# Side-chain swaps in a nanobody against ParE toxin

The target is ParE, the toxin of a type II parDE toxin-antitoxin system from Bacteroidales: MVLYSLQALDDFDDIFEGLLHWDKIELSVQFTQDYISELKKQCESIPSKLIHINTTYPDHKRFDEKVHRYRRNQNTIWYIIYDIDDNKNIYINKIISNHLTIEEQE

The starting binder is a nanobody (VHH): QVQLVQSGGGLVQAGGSLRLSCAASVRIRTSFSIGWYRQAPGKQRELVADIKFDGSTNYADSGKGRFTISRDNAKNTVYLQMNRLKPEDTAVYYCHAYRTLVEEIEAWGQGTQVTVSS

Predicted structure:
Amino acid sequence: MVLYSLQALDDFDDIFEGLLHWDKIELSVQFTQDYISELKKQCESIPSKLIHINTTYPDHKRFDEKVHRYRRNQNTIWYIIYDIDDNKNIYINKIISNHLTIEEQE
Amino acid sequence: QVQLVQSGGGLVQAGGSLRLSCAASVRIRTSFSIGWYRQAPGKQRELVADIKFDGSTNYADSGKGRFTISRDNAKNTVYLQMNRLKPEDTAVYYCHAYRTLVEEIEAWGQGTQVTVSS
Repeated sequence: MVLYSLQALDDFDDIFEGLLHWDKIELSVQFTQDYISELKKQCESIPSKLIHINTTYPDHKRFDEKVHRYRRNQNTIWYIIYDIDDNKNIYINKIISNHLTIEEQE
Repeated sequence: QVQLVQSGGGLVQAGGSLRLSCAASVRIRTSFSIGWYRQAPGKQRELVADIKFDGSTNYADSGKGRFTISRDNAKNTVYLQMNRLKPEDTAVYYCHAYRTLVEEIEAWGQGTQVTVSS
């Protein structure tokens, strides 16, 4: 079973809104909805994994111990940060990409 | 969590009009659908109308042509204008917020009674 924290639910909405406001790309609502649907599908695939990998990035560890990496394309990787209990229930706590703001690159 | 506070409602004669309001405690997200359901005594809740951030609307047949849903983003408020009311519109009306991207219920309003007398 996959459960979503309030933070993870807000992450879906934040990603959706961020994609809609991209000035350089004419993105449709349908394309953006499909993008989020694929991210949700990746979350739902986690229970079937045989191996659950620990995250090593300090910024990700503060959310939880496990990570599922999803390469969307050549430039974009999504990190789904979660925990797993003894019954194989998956608790999604954060969804974050490798794309950083200009402030984070300083 | 969003909190939804309803206002409006009451007693009205058949043929009259009412406007229901649903105010959100925080900014309504662009992915949310806000709508109105109603429940008459002994019946299950049924959709009346809903509206998305882009202004697209959906109406149940029972109120189509008589009911208009709208939103005021500056006030974080959704309105249901009900015209030409009939006794069969008598019900408790609930506003509802739904996260469309993950298909999860976010919140229900407290409910308001609408009574249409003949």

The site is mostly helical. Target residues L9, F12, F16, L20, I25, V29 and I36 offer nonpolar surface, as does Y4 on a strand. Beside them lie the acidic D10, D13, D14 and E17, along with Q33 and K40.

All structures and binding effects here are model predictions, not experimental findings. Numbering runs sequentially along each chain, with no antibody scheme. Each variant is compared with its parent, the best design up to that point.

## S31->Y, R99->W and L101->Y

Following S31->Y in CDR1 with R99->W and L101->Y in CDR3, the binder is predicted to bind less tightly than the starting design. All three swaps add aromatic bulk, and one removes a positive charge. Neither design settles into a reliable pose, so contacts cannot explain the loss.

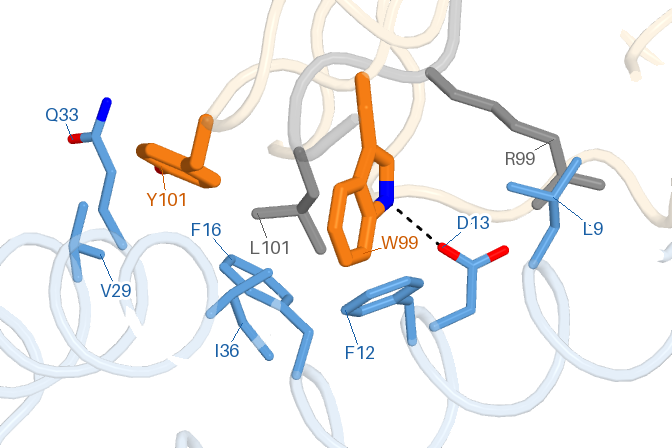
L101->Y and R99->W with target L9, F12, D13, F16 and I36, showing old side chains in gray, new ones in orange and target residues in blue. Dashes in these pictures mark polar contacts in a single prediction; the text goes by what most predictions agree on, which may be fewer bonds.

## R29->H

The CDR1 swap R29->H is an affinity-reducing change in the model. Histidine is shorter than arginine and mostly neutral, which may matter at an acidic site, but the placement of both designs is uncertain.

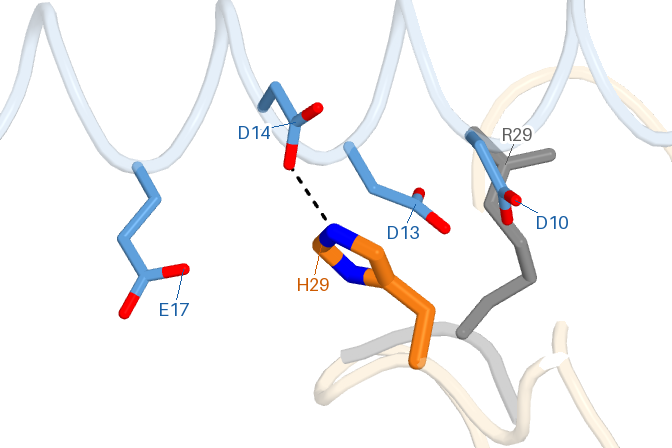
R29->H with target D10, D13, D14 and E17, the old binder laid onto the new pose.

## R29->I

Modeling suggests that R29->I loosens binding. Isoleucine has neither charge nor side-chain hydrogen bonding. There is again no dependable pose to read, though both replacements so far hint that arginine is useful here.

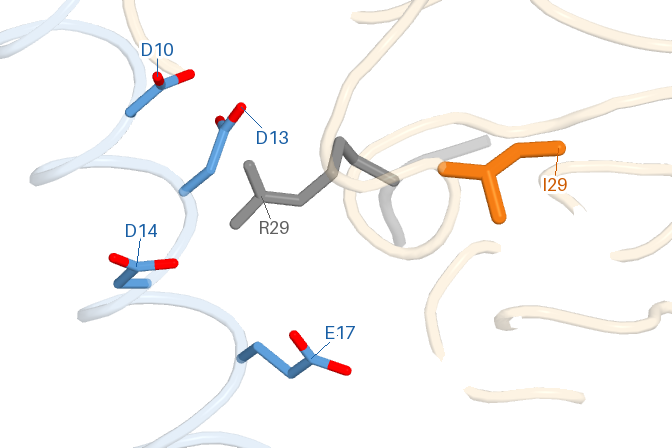
R29->I with target D10, D13, D14 and E17.

## F53->I

In this binder, the CDR2 swap F53->I boosts predicted binding. The complex now has a credible pose, with binder I53 resting against target V29. A compact, branched side chain may fit this nonpolar spot more easily than a phenyl ring. The variant becomes the parent.

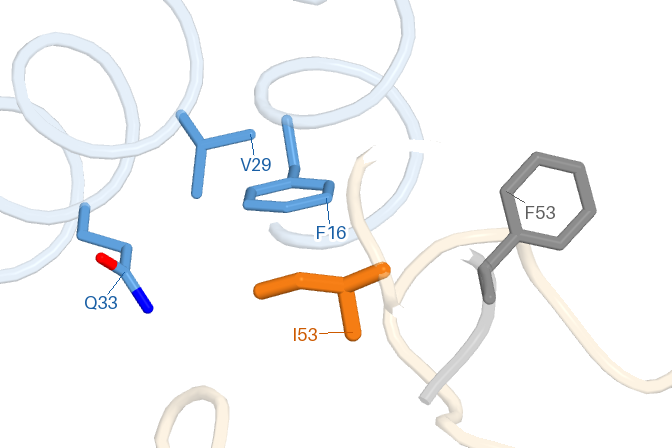
F53->I with target F16, V29 and Q33.

## D54->P, L101->P and E103->L

With D54->P in CDR2 and L101->P and E103->L in CDR3, the binder is expected to bind far more weakly. In the parent, D54 grazes target V29, L101 lies against target D13, F16 and I36, and E103 meets target L9. The variant has no reliable pose. Prolines could distort both loops, but no swap can be blamed individually.

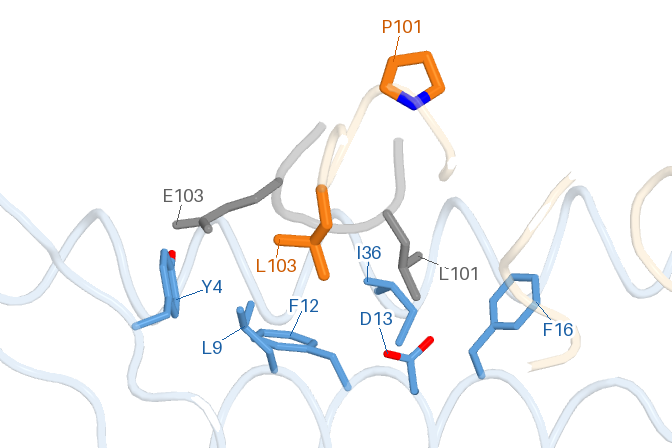
L101->P and E103->L with target Y4, L9, F12, D13, F16 and I36, the variant laid onto the parent's pose.

## R27->F, D54->E and L101->D

Introduced together, R27->F, D54->E and L101->D severely impair predicted binding. In the parent, CDR1's R27 makes no lasting contact and D54 only brushes target V29. The likeliest problem is an aspartate at binder 101, facing nonpolar target F16 and I36 and the like-charged D13. That remains an inference, since the swaps come together and the pose is lost.

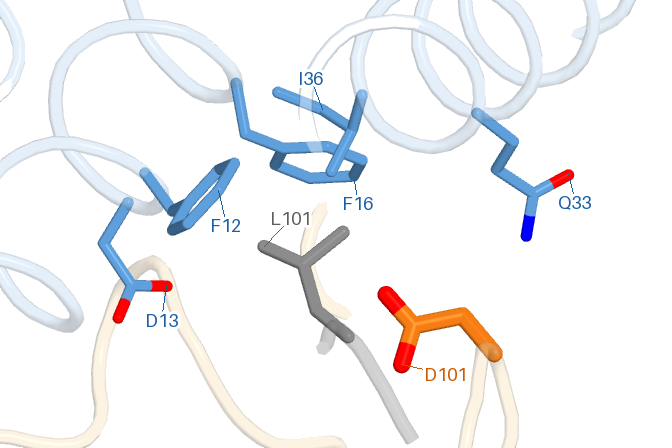
L101->D with target F12, D13, F16, Q33 and I36, the variant laid onto the parent's pose.

## R29->K

After R29->K, the binder is predicted to bind much less tightly. The parent's R29 forms salt bridges with target D10, D14 and E17 and lies along D13 and E17. Lysine keeps the charge, yet the model can no longer place the binder with confidence. Arginine's broad, flat guanidinium group can probably span neighboring carboxylates in a way that a single amine cannot.

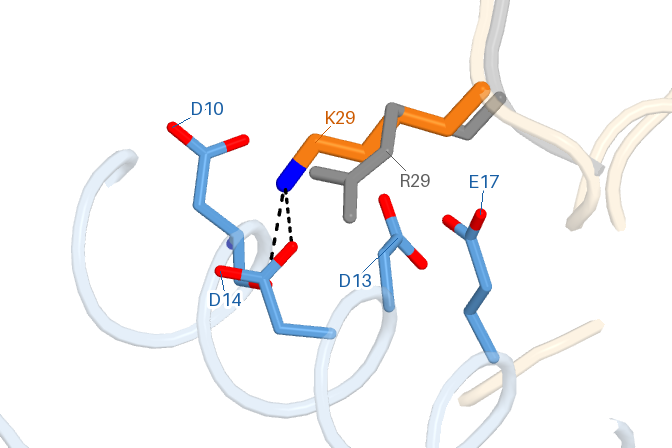
R29->K with target D10, D13, D14 and E17.

## L101->G

L101->G is a strongly affinity-reducing change in the model. It removes the side chain that covers target D13, F16 and I36, and no dependable pose remains. Lost nonpolar burial is a plausible cause, perhaps compounded by a floppier CDR3.

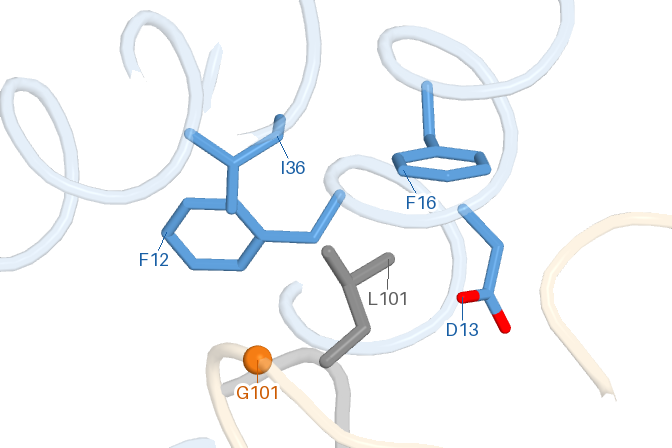
L101->G with target F12, D13, F16 and I36.

## I53->T

The modeled complex suggests that I53->T loosens binding. Threonine does not sustain isoleucine's contact with target V29, and binder S31 no longer rests on target F16. A new hydrogen bond from binder R99 to the backbone of target L9 does not make up the difference. Threonine is also beta-branched, so its polarity or smaller size is the likely problem.

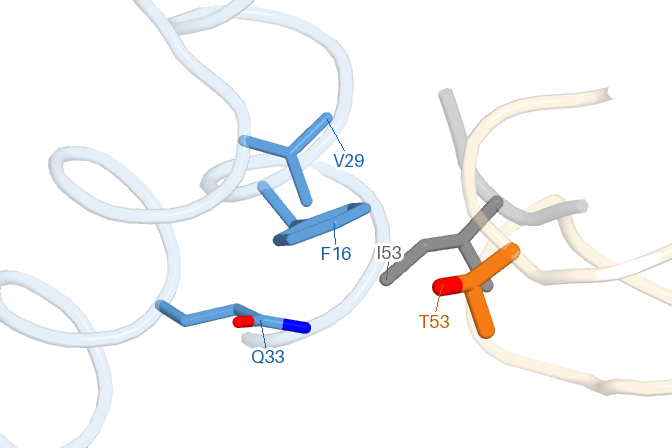
I53->T with target F16, V29 and Q33.

## R29->K, R99->I and L101->P

Combining R29->K, R99->I and L101->P sharply reduces predicted binding and leaves the pose uncertain. The swaps alter R29's grip on the target's acidic patch, R99's salt bridge to target D13 and L101's nonpolar contacts. R29->K alone already brings a large loss, so this says little about the other two.

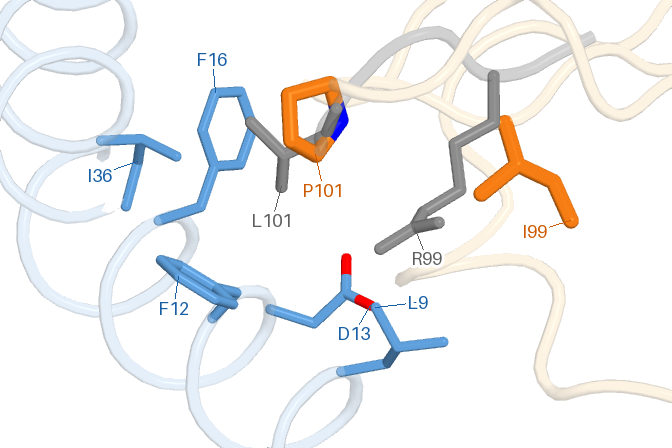
L101->P and R99->I with target L9, F12, D13, F16 and I36, the variant laid onto the parent's pose.

## R29->G, T30->I and I53->L

The variant carrying R29->G, T30->I and I53->L is computed to bind more weakly, and its placement is unreliable. Glycine cannot make R29's salt bridges. The parent's T30, also in CDR1, sits against target F16 and E17 and hydrogen bonds to E17 through its backbone, while I53 touches target V29. The cost of each swap cannot be separated.

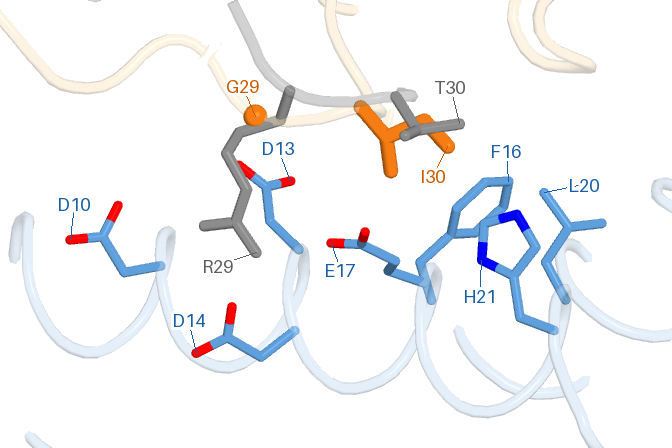
T30->I and R29->G with target D10, D13, D14, F16, E17 and L20.

## R29->K, T30->I and L101->W

When introduced into the parent, R29->K, T30->I and L101->W greatly impair modeled binding, and no trustworthy pose survives. Isoleucine removes T30's hydroxyl near target E17, and tryptophan may crowd target F16 and I36. R29->K could account for the result by itself, so neither idea is established.

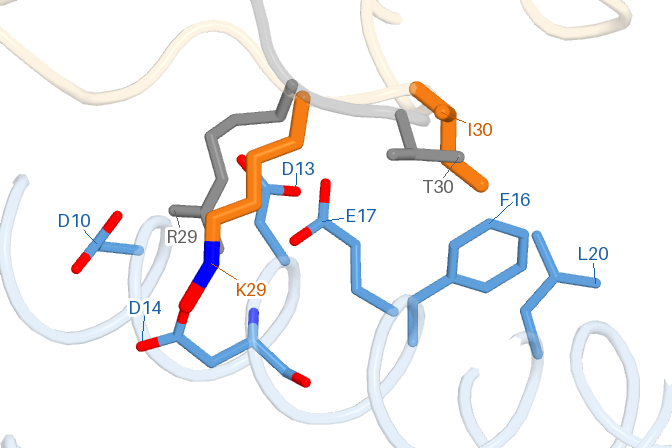
R29->K and T30->I with target D10, D13, D14, F16, E17 and L20.

## L101->S

Following L101->S, the binder is expected to bind far less tightly, again without a settled pose. A small polar side chain cannot cover target F16 and I36 as leucine does. Serine is less flexible than glycine yet also fares badly, which points to the missing hydrophobic bulk as the shared cause.

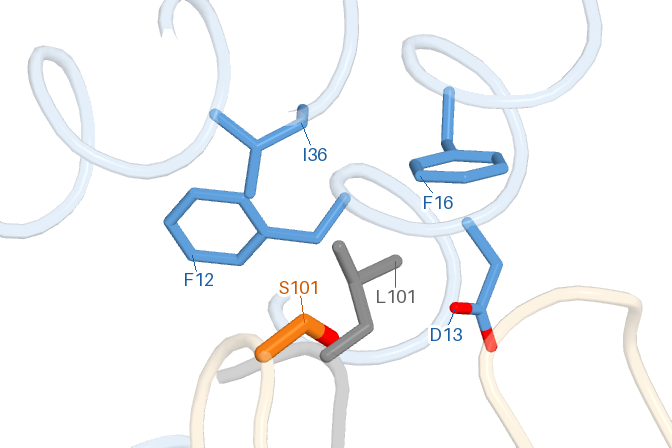
L101->S with target F12, D13, F16 and I36.

## F32->Y, R99->T and E103->V

Together, F32->Y, R99->T and E103->V are predicted to enhance affinity. Binder E103 touches only target L9, whereas V103 reaches both Y4 and L9, a patch that should suit a nonpolar side chain. T99 gives up the salt bridge to target D13 and makes no lasting contact, while binder R27 gains a salt bridge to target E17. Position 32 in CDR1 has no persistent contact before or after. No swap can take sole credit, and all three pass into the new parent.

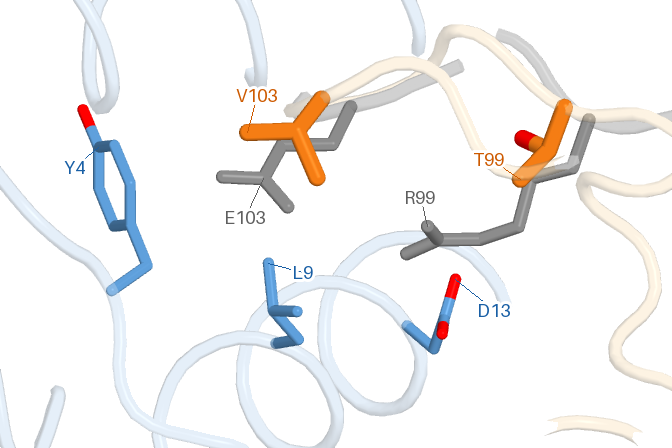
E103->V and R99->T with target Y4, L9 and D13.

## S31->L, T99->R and V102->A

Modeling suggests that S31->L, T99->R and V102->A greatly loosen binding, leaving the pose undefined. The parent's S31 hydrogen bonds to target D13 and rests on F16. Its V102, in CDR3, nestles against target Y4, L9 and F12, with a backbone hydrogen bond to K40. Leucine lacks the hydroxyl and alanine offers less nonpolar surface, so either could contribute. Restoring R99 does not rescue the combination.

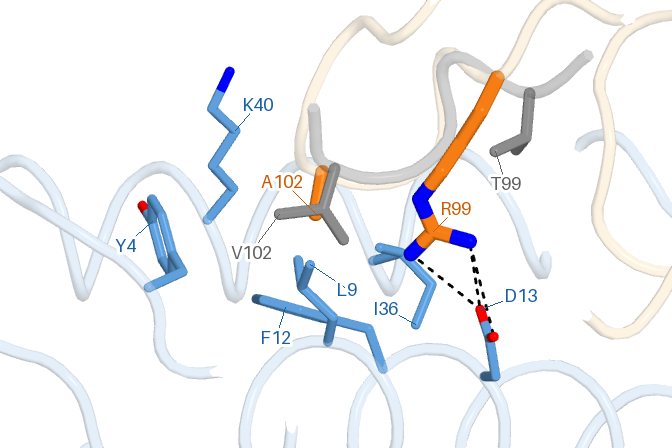
V102->A and T99->R with target Y4, L9, F12, D13, I36 and K40.

## S31->F, I53->F and V103->E

In this binder, S31->F, I53->F and V103->E markedly reduce computed binding, and the model loses track of the pose. The last two swaps restore starting residues, replacing the aliphatic side chains that meet target V29, Y4 and L9. The first puts a bulky ring where serine hydrogen bonds to target D13. Any of them may share the blame.

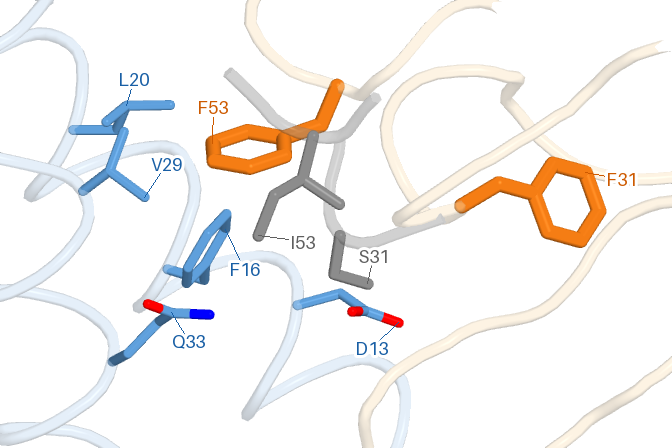
I53->F and S31->F with target D13, F16, L20, V29 and Q33, the variant laid onto the parent's pose.

## S31->K

With S31->K alone, the binder is predicted to bind much more weakly. Lysine might seem a natural partner for target D13, but the variant has no convincing pose. The space that serine occupies beside target D13 and F16 is probably too tight for a long, charged side chain.

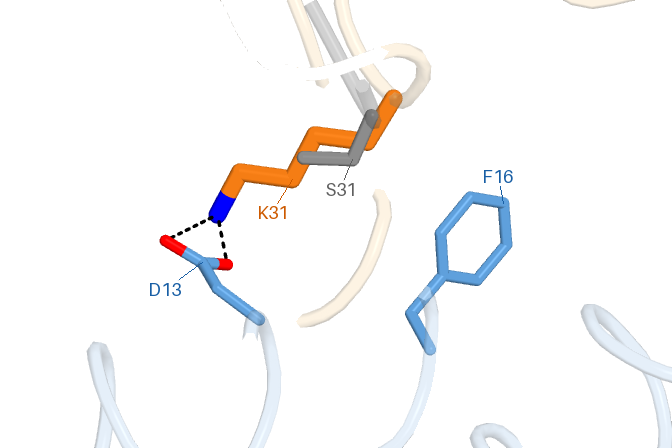
S31->K with target D13 and F16.

## S31->H

When introduced into the parent, S31->H impairs predicted binding. Histidine keeps both the hydrogen bond to target D13 and the contact with F16. The losses are elsewhere: binder R29 drops its salt bridge to target D10, and binder L101 loses touch with target D13. The larger ring appears to displace its neighbors even while preserving its own interactions.

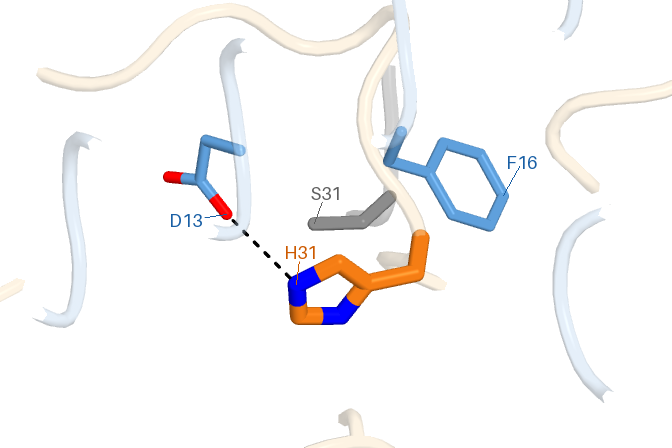
S31->H with target D13 and F16.

## I53->V

Following I53->V, the binder is predicted to bind more tightly. Position 53 now leans on target F16 instead of V29. Valine is one carbon smaller and may let CDR2 settle more comfortably. It is about the size of threonine, which fares worse than isoleucine, so nonpolar character seems to matter too. This swap is kept.

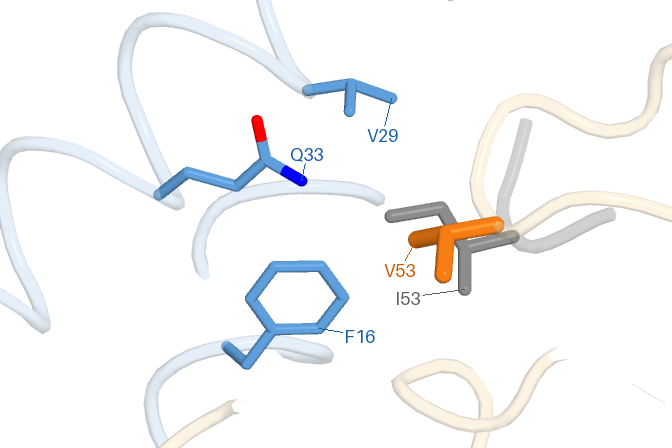
I53->V with target F16, V29 and Q33.

## The resulting design

The best design overall is the I53->V variant: QVQLVQSGGGLVQAGGSLRLSCAASVRIRTSYSIGWYRQAPGKQRELVADIKVDGSTNYADSGKGRFTISRDNAKNTVYLQMNRLKPEDTAVYYCHAYTTLVVEIEAWGQGTQVTVSS

It differs from the start by F32->Y, F53->V, R99->T and E103->V. Its predicted binding is far better than the starting design's, although the modeled interface is only moderately confident.

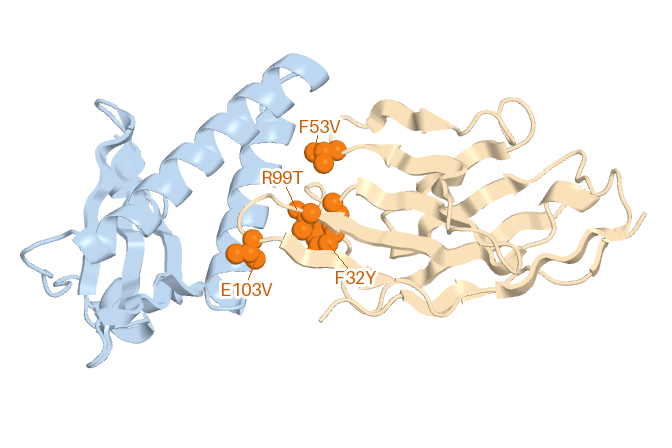
The whole final complex, with the target in pale blue, the binder in pale orange and side chains that differ from the start as orange spheres.

## What this target wants

The predictions favor a polar CDR1 across the target's acidic patch. Arginine at binder 29 bridges target D10, D14 and E17, and even lysine is a poor substitute. Binder R27 and T30 add a salt bridge and hydrogen bonds to target E17, though neither is changed in isolation. Binder 31 seems to need a small hydrogen-bonding side chain, here serine, beside target D13 and F16.

On the neighboring nonpolar surface, the predictions favor aliphatic side chains. Binder L101 covers target F12, D13, F16 and I36. V102 meets target Y4, L9 and F12 and hydrogen bonds to K40 through its backbone, and V103 extends the cover over Y4 and L9. The evidence for those two valines comes only from combined swaps. In CDR2, a compact, nonpolar, beta-branched residue suits position 53, with valine best among those tried, while D54 rests against target V29. The salt bridge from binder 99 appears dispensable.

The models argue against replacing R29, enlarging S31, making position 101 small or polar, and putting phenylalanine or threonine at 53.